A tryptophan, lying beside a tyrosine and a phenylalanine, marked one end of the binding site on Mediator of RNA polymerase II transcription subunit 31 from Pneumocystis. The site was mostly helical and rich in aromatic side chains, with an acidic loop at its edge.

Target sequence: MNNNDDILDDVFELRRFEQELEFIQCLASPWYLNFLAQSKYLSCPVFLNYLKYLEYWRRPEYAQFLTYPICLYHLTLLNDEQFRIDISREDLARRMNDEIYYQWLDGQLSTNEVDIKMNDSGVIGGV

Starting minibinder, 92 residues: MISKEELMEQLKEIGKELREVVKEYESTDDFAELIERLEELKERLDEVAEEFEEIDDDDDPDENEELWGIIMVLLQRIFKYKQYFEKMKRKQ

The two are predicted to dock like this:
Amino acid sequence: MNNNDDILDDVFELRRFEQELEFIQCLASPWYLNFLAQSKYLSCPVFLNYLKYLEYWRRPEYAQFLTYPICLYHLTLLNDEQFRIDISREDLARRMNDEIYYQWLDGQLSTNEVDIKMNDSGVIGGV
Amino acid sequence: MISKEELMEQLKEIGKELREVVKEYESTDDFAELIERLEELKERLDEVAEEFEEIDDDDDPDENEELWGIIMVLLQRIFKYKQYFEKMKRKQ
């Protein structure tokens, strides 16, 4: 009852590790990458330094906690200035999302694969 | 002009309102209103991020990382709830 876990929707109660884990896994979604680009965060140098700080999640002791490891591949793509410009285009985000979706669909037909659940436009199909 | 402490306080108010929007979901069918509130929160959050960019403070990298972590979690939660409410609104 005095469990403040209902307040865990409160971002400020999260430890830094948990905040970073929540955010870095959002990078698995091409729609979220598009959203960041459209909101101009990917053209902000201070934010790009934050992304560089998050590179430590590639170390095995941190990567083991990632439900959607494809987020690290997308973090690599974000190192490329041309990609940061290109992902603001809806057509690129849609193609990336479709590719992830088809990989998920193919895995479903193959059975026994890890069930990666993301409704509608955010299906995460791989790695 | 604006201090990081003032930015943190603005982030706390955004977080508080976000929790209120999420809580109200359980008691309302007016998803259009909830979406509008999320859009207002996103605008306020973007303004905080812009002001933070202008501070250009290299003296405390840990504080910068803390602020970005909070900003980014709030932003992604706003995005996800907005997507969810749009889906629910279409089902009405």

None of these binders was made or tested, and all structures and binding effects are predictions.

The binder's third helix supplied most of the interface, running from target R16 and Y53 to target W31 and F35. Its first helix met target D10 and F12, and its second lay against target F35, S39, Y41 and C44. Each round altered the baseline, meaning the best design so far.

## Round 1: positions 69, 79 and 87

The replacements were G to A at position 69, F to W at position 79 and K to R at position 87. The variant's affinity was estimated to be higher than that of the starting design. Binder A69 rested against target R16 and Q19, where glycine had made little contact. The larger ring of W79 kept target W31, Y32 and F35 and also reached C26, while position 87 stayed off the interface. Fuller packing at 69 or 79 probably helped, and all three replacements were carried forward.

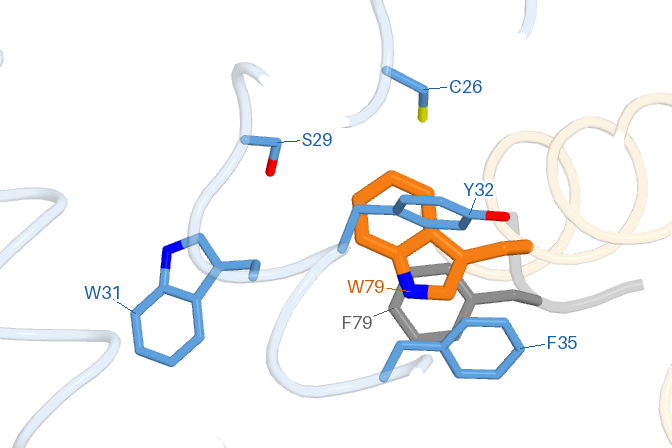
F to W at position 79, with the old side chain gray, the new one orange, and target C26, W31, Y32 and F35 blue. Dashes in these pictures mark polar contacts in a single prediction; only those that persist from model to model count as bonds in the text.

## Round 2: positions 65 and 75

Scoring of E to W at position 65 with L to F at position 75 placed predicted binding below the baseline. Binder W65 added target N49 to Y50 and Y53, and F75 spread onto target Y32, L36 and S39. These wider contacts did not explain the decline, although either ring may have been too bulky.

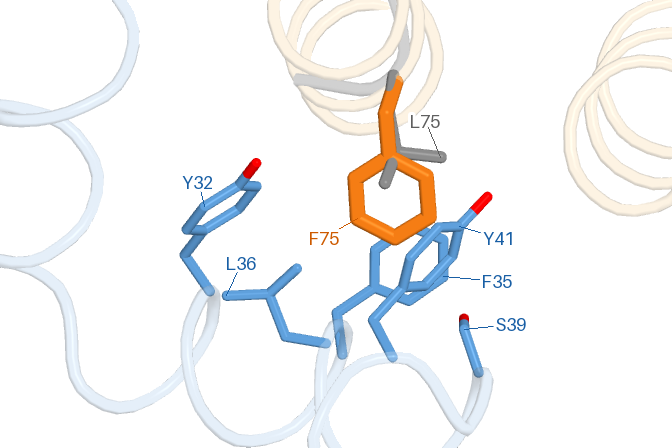
L to F at position 75, among target Y32, F35, L36, S39 and Y41.

## Round 3: positions 49, 53 and 72

Following A to Y at position 49, E to F at position 53 and M to W at position 72, the modelled complex was less stable. Binder M72 had fitted among target F23, Y41 and F47. Tryptophan also reached V46 and Y50, but the binder shifted and lost hydrogen bonds to target S39 and R16. The new rings may together have wedged it out of place.

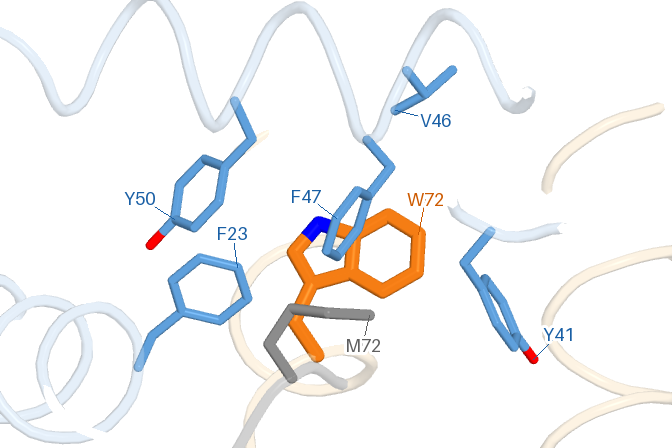
M to W at position 72, with target F23, Y41, V46, F47 and Y50.

## Round 4: positions 65 and 76

With E to L at position 65 and Q to T at position 76, estimated affinity rose above that of the baseline. Binder L65 laid a nonpolar surface against target R16, Y50 and Y53. The shorter T76 gave up glutamine's hydrogen bond to target E22, formed one with Y32 and stayed against C26. Binder V73 and R77 now packed against target E22, suggesting that threonine had made room. Neither replacement was tried alone, and both entered the baseline.

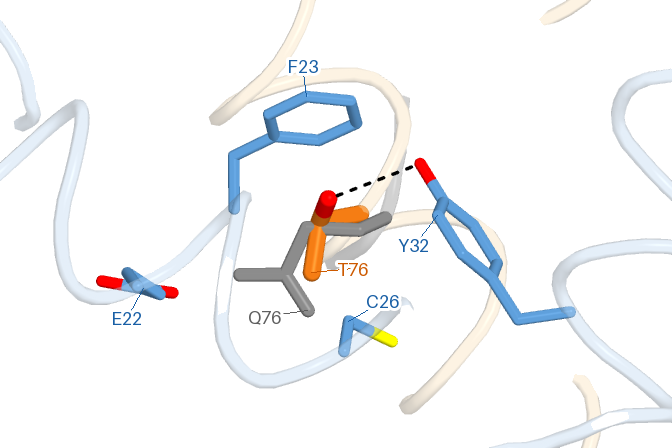
Q to T at position 76, beside target E22, F23, C26 and Y32.

## Round 5: positions 62 and 70

D to Q at position 62 with I to W at position 70 scored level with the baseline in predicted binding. Binder Q62 hydrogen-bonded to target R16 but lacked aspartate's salt bridge. W70 covered target V11 as well as F12, while binder M8 and L11 left F12. Gains and losses apparently cancelled, and the baseline was kept.

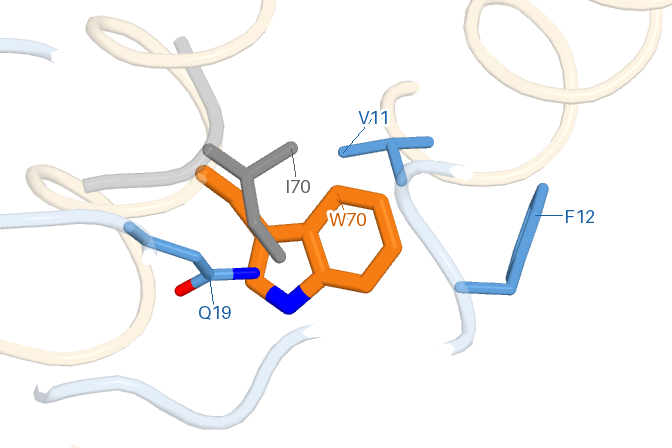
I to W at position 70, near target V11, F12 and Q19.

## Round 6: positions 22, 53 and 81

After V to A at position 22, E to N at position 53 and Y to F at position 81, the complex was computed to be about equally stable. Binder A22 only grazed target L8, F81 made no lasting contact, and N53 still met target C44. Packing around target L8 therefore seemed to matter little.

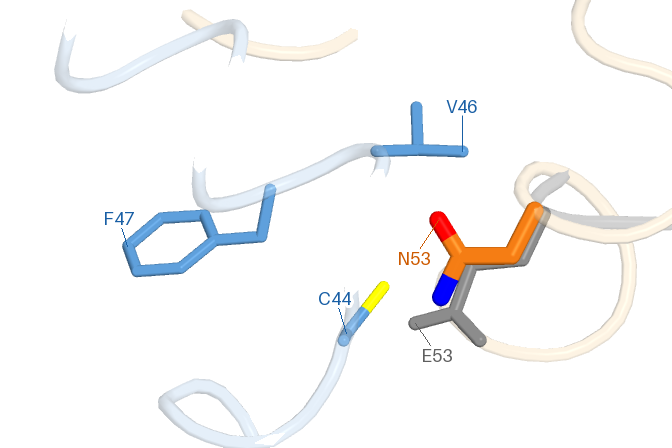
E to N at position 53, with target C44, V46 and F47.

## Round 7: positions 76 and 79

The variant with T to I at position 76 and W to F at position 79 had lower estimated affinity than the baseline. Isoleucine added contact with target E22 and F23 but had no hydroxyl for Y32, and binder V73 and R77 no longer packed against target E22. Phenylalanine fell short of target C26. Either replacement could have been responsible.

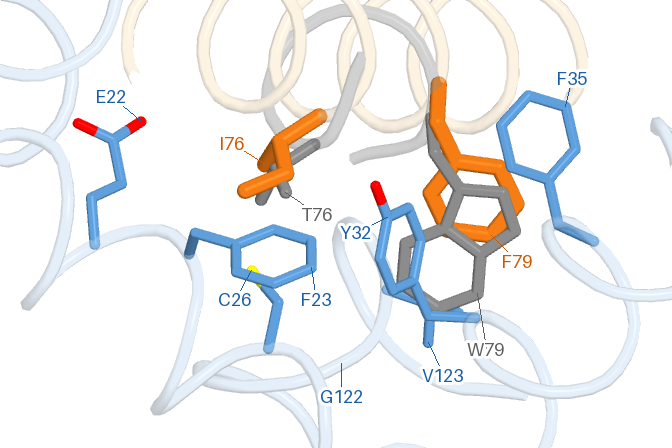
W to F at position 79 and T to I at position 76, with target E22, F23, C26, Y32 and F35.

## Round 8: positions 49, 62 and 81

Scoring put A to E at position 49, D to E at position 62 and Y to F at position 81 on a par with the baseline for predicted binding. Binder E49 still lay against target Y41, and E62 preserved the salt bridge and backbone hydrogen bond with target R16, as suited a conserved charge. F81 lost only a glancing contact with target L8.

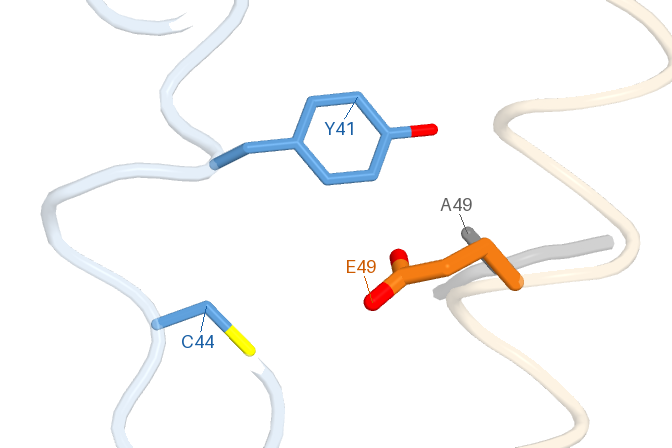
A to E at position 49, beside target Y41 and C44.

## Round 9: positions 19 and 75

Following R to Y at position 19 and L to K at position 75, the predicted complex was less stable. Binder Y19 lost the salt bridge to target D10 in the acidic loop. K75 hydrogen-bonded to target S39, which binder K42 ceased to do, and brought a charge beside target F35, L36 and Y41. Both the missing ion pair and a partly buried lysine were plausible costs.

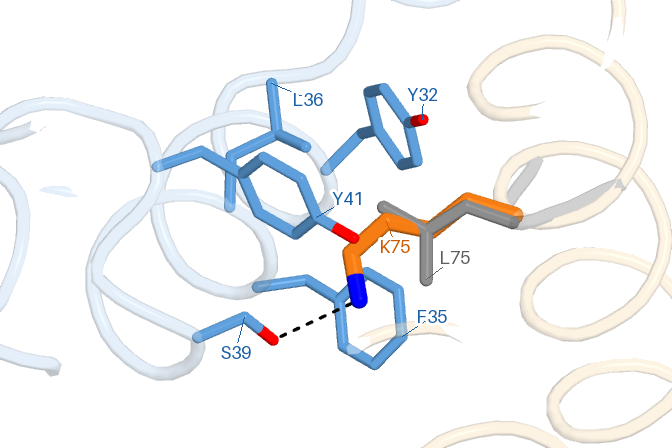
L to K at position 75, among target Y32, F35, L36, S39 and Y41.

## Round 10: positions 62 and 65

Affinity with D to E at position 62 and L to T at position 65 was estimated to be close to that of the baseline. This time binder E62 hardly reached target R16. T65 hydrogen-bonded to that arginine while staying against target Y50 and Y53, which may have compensated.

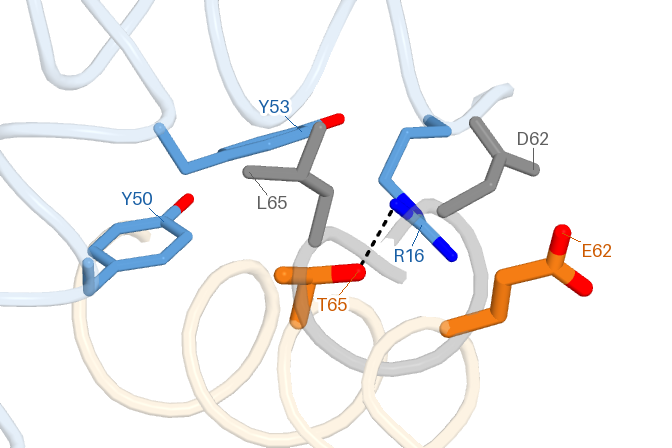
L to T at position 65 and D to E at position 62, with target R16, Y50 and Y53.

## Round 11: positions 76 and 81

T to I at position 76 with Y to M at position 81 scored below the baseline in predicted binding. Binder M81 picked up target I7, but I76 again lacked the hydrogen bond to target Y32. Binder V73 and R77 lost their packing against target E22, and W79 no longer reached target C26. Since tryptophan was retained here, the result pointed to isoleucine disturbing its neighbours.

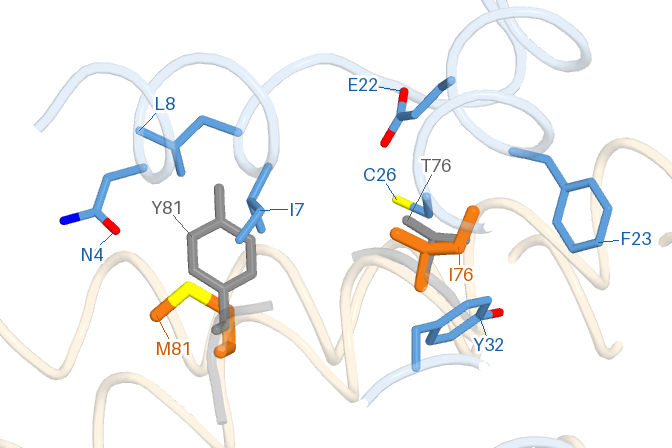
T to I at position 76 and Y to M at position 81, with target I7, L8, F23, C26 and Y32.

## Round 12: positions 19, 65 and 76

After R to N at position 19, L to Y at position 65 and T to M at position 76, the modelled complex lost stability. Binder N19 traded the salt bridge with target D10 for contacts with N4 and I7, and Y65 lost target R16. M76 touched target Y32 without hydrogen-bonding to it. Any of these losses might have contributed.

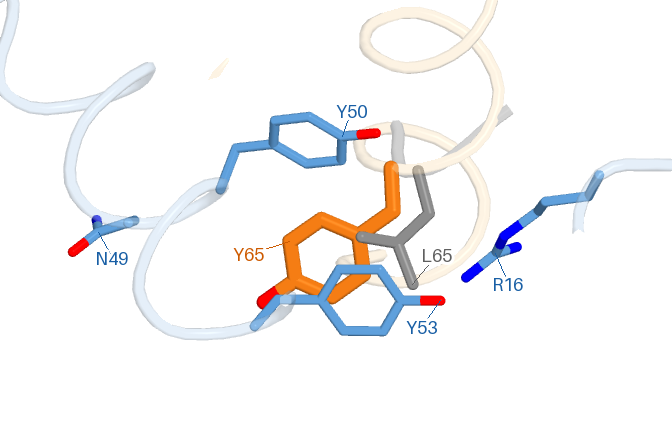
L to Y at position 65, near target R16, N49, Y50 and Y53.

## Round 13: positions 49, 65 and 76

Combining A to W at position 49, L to E at position 65 and T to L at position 76 gave an estimated affinity lower than the baseline's. Binder W49 extended from target Y41 to C44 and F47, whereas E65 kept only target Y53. L76 offered target Y32 nonpolar packing in place of a hydrogen bond, possibly repeating isoleucine's drawback.

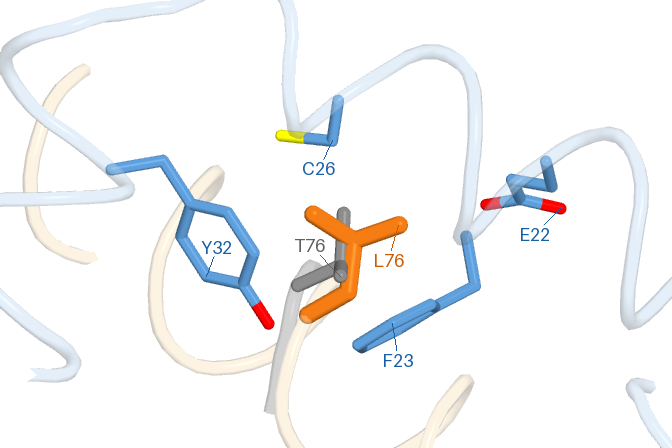
T to L at position 76, beside target E22, F23, C26 and Y32.

## Round 14: positions 62, 70 and 79

Scoring of D to Y at position 62, I to L at position 70 and W to T at position 79 placed predicted binding far below the baseline. Binder T79 retained target Y32 but left C26, W31 and F35. Y62 surrendered the polar bonds to target R16, while L70 kept target F12 and added Q19. Positions 62 and 70 had tolerated other residues, so the missing indole ring was the likeliest main cause.

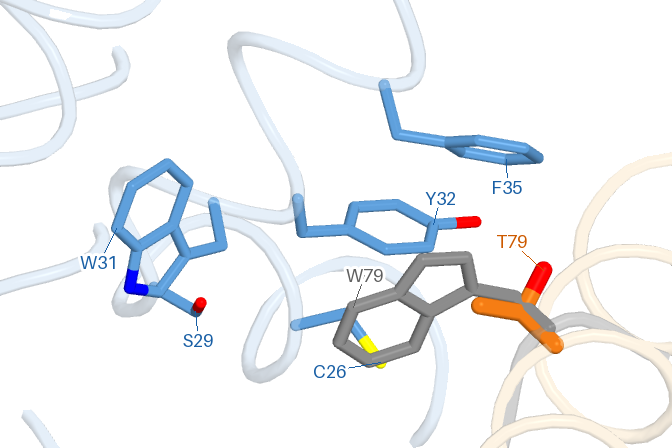
W to T at position 79, with target C26, W31, Y32 and F35.

## Round 15: positions 25, 65 and 66

Following Y to R at position 25, L to F at position 65 and E to K at position 66, computed stability was about unchanged. Binder position 25 remained away from the target. F65 held target Y50 and Y53 but lost R16, which binder K66 now touched, apparently an even exchange.

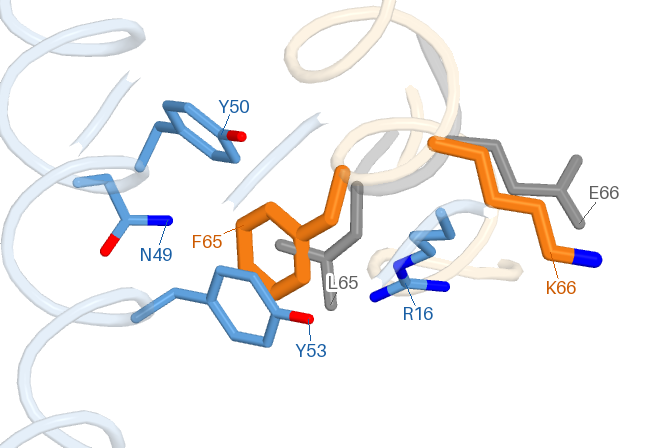
L to F at position 65 and E to K at position 66, with target R16, Y50 and Y53.

## Round 16: positions 8, 76 and 79

With M to V at position 8, T to F at position 76 and W to F at position 79, affinity was estimated to be far lower than that of the baseline. Binder V8 still met target F12. F76 lacked threonine's hydroxyl for target Y32, and F79 missed target C26. The drop exceeded that of round 7, suggesting that a rigid ring fitted position 76 even less well than isoleucine.

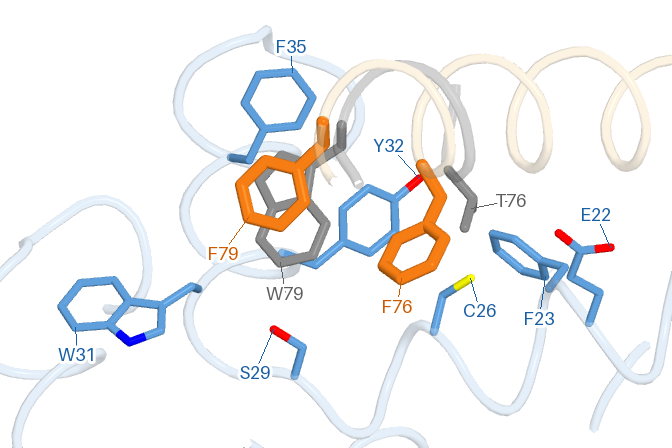
W to F at position 79 and T to F at position 76, with target C26, W31, Y32 and F35.

## Round 17: positions 65 and 70

L to A at position 65 with I to V at position 70 scored level with the baseline for predicted binding. Binder A65 touched only target Y53, and V70 remained on target F12. Leucine's broader packing thus appeared dispensable, which indirectly favored T76 as the source of the gain in round 4.

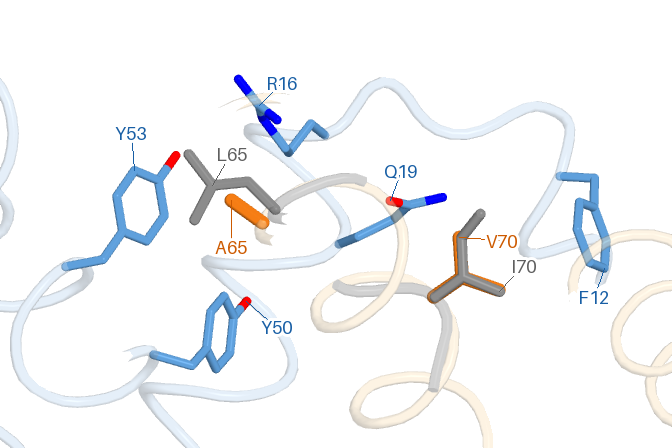
L to A at position 65 and I to V at position 70, with target F12, R16, Y50 and Y53.

## Round 18: positions 26, 65 and 81

After E to K at position 26, L to I at position 65 and Y to W at position 81, the modelled complex was about as stable as before. Neither binder K26 nor W81 engaged the target consistently. I65 kept target R16 and Y53, and losing Y50 had no evident cost.

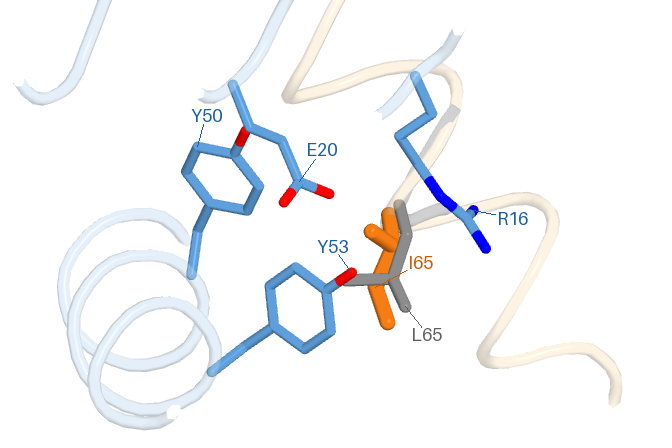
L to I at position 65, near target R16, E20, Y50 and Y53.

## Round 19: positions 26, 49 and 70

The variant with E to Q at position 26, A to K at position 49 and I to S at position 70 had an estimated affinity close to the baseline's. Binder Q26 hydrogen-bonded to target N4, K49 lay along target Y41 and C44, and even the small S70 met target F12. The added contacts were perhaps too peripheral to matter.

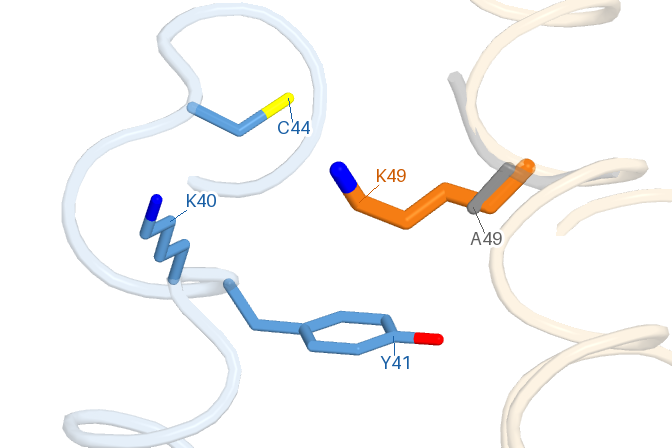
A to K at position 49, beside target K40, Y41 and C44.

## The design and its interface

The best design came from round 4 and was predicted to bind far better than the start. It carried L65, A69, T76, W79 and R87.

Final sequence: MISKEELMEQLKEIGKELREVVKEYESTDDFAELIERLEELKERLDEVAEEFEEIDDDDDPDENLELWAIIMVLLTRIWKYKQYFERMKRKQ

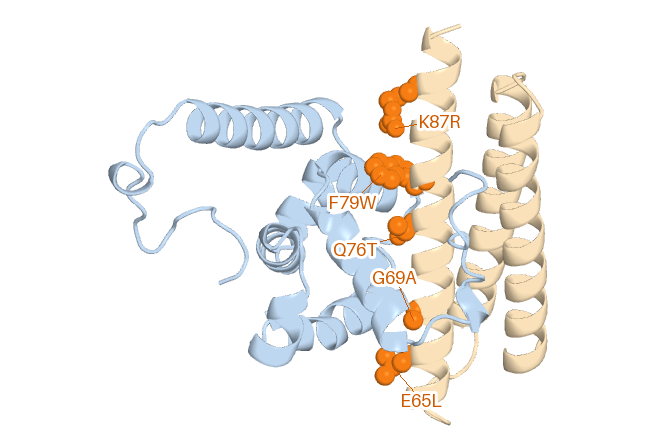
The final complex, with the target pale blue, the binder pale orange and side chains that differ from the start as orange spheres.

The predictions most clearly favored a small hydroxyl-bearing residue and a large aromatic one a turn apart on the binder's third helix. T76 hydrogen-bonded to target Y32, and W79 spanned target C26, W31, Y32 and F35. Every variant that enlarged T76 or shrank W79 fared worse, although each carried other replacements too.

The favored design also placed binder A69 against target R16 and Q19, the flexible, nonpolar M72 and L75 among the target's aromatic rings, and the positive R19 beside target D10. Binder W68, V73 and R77 contributed contacts but were never varied. Positions 49, 62, 65, 70 and 81 accepted several kinds of side chain without further predicted gain.

The predictions argued against crowding binder positions 72, 75 and 76 with rings, putting a charge at 75, or removing the charge at 19, with the caution that none of these effects was isolated. They favored side chains that matched the space and polarity of the site over those that simply touched more of it.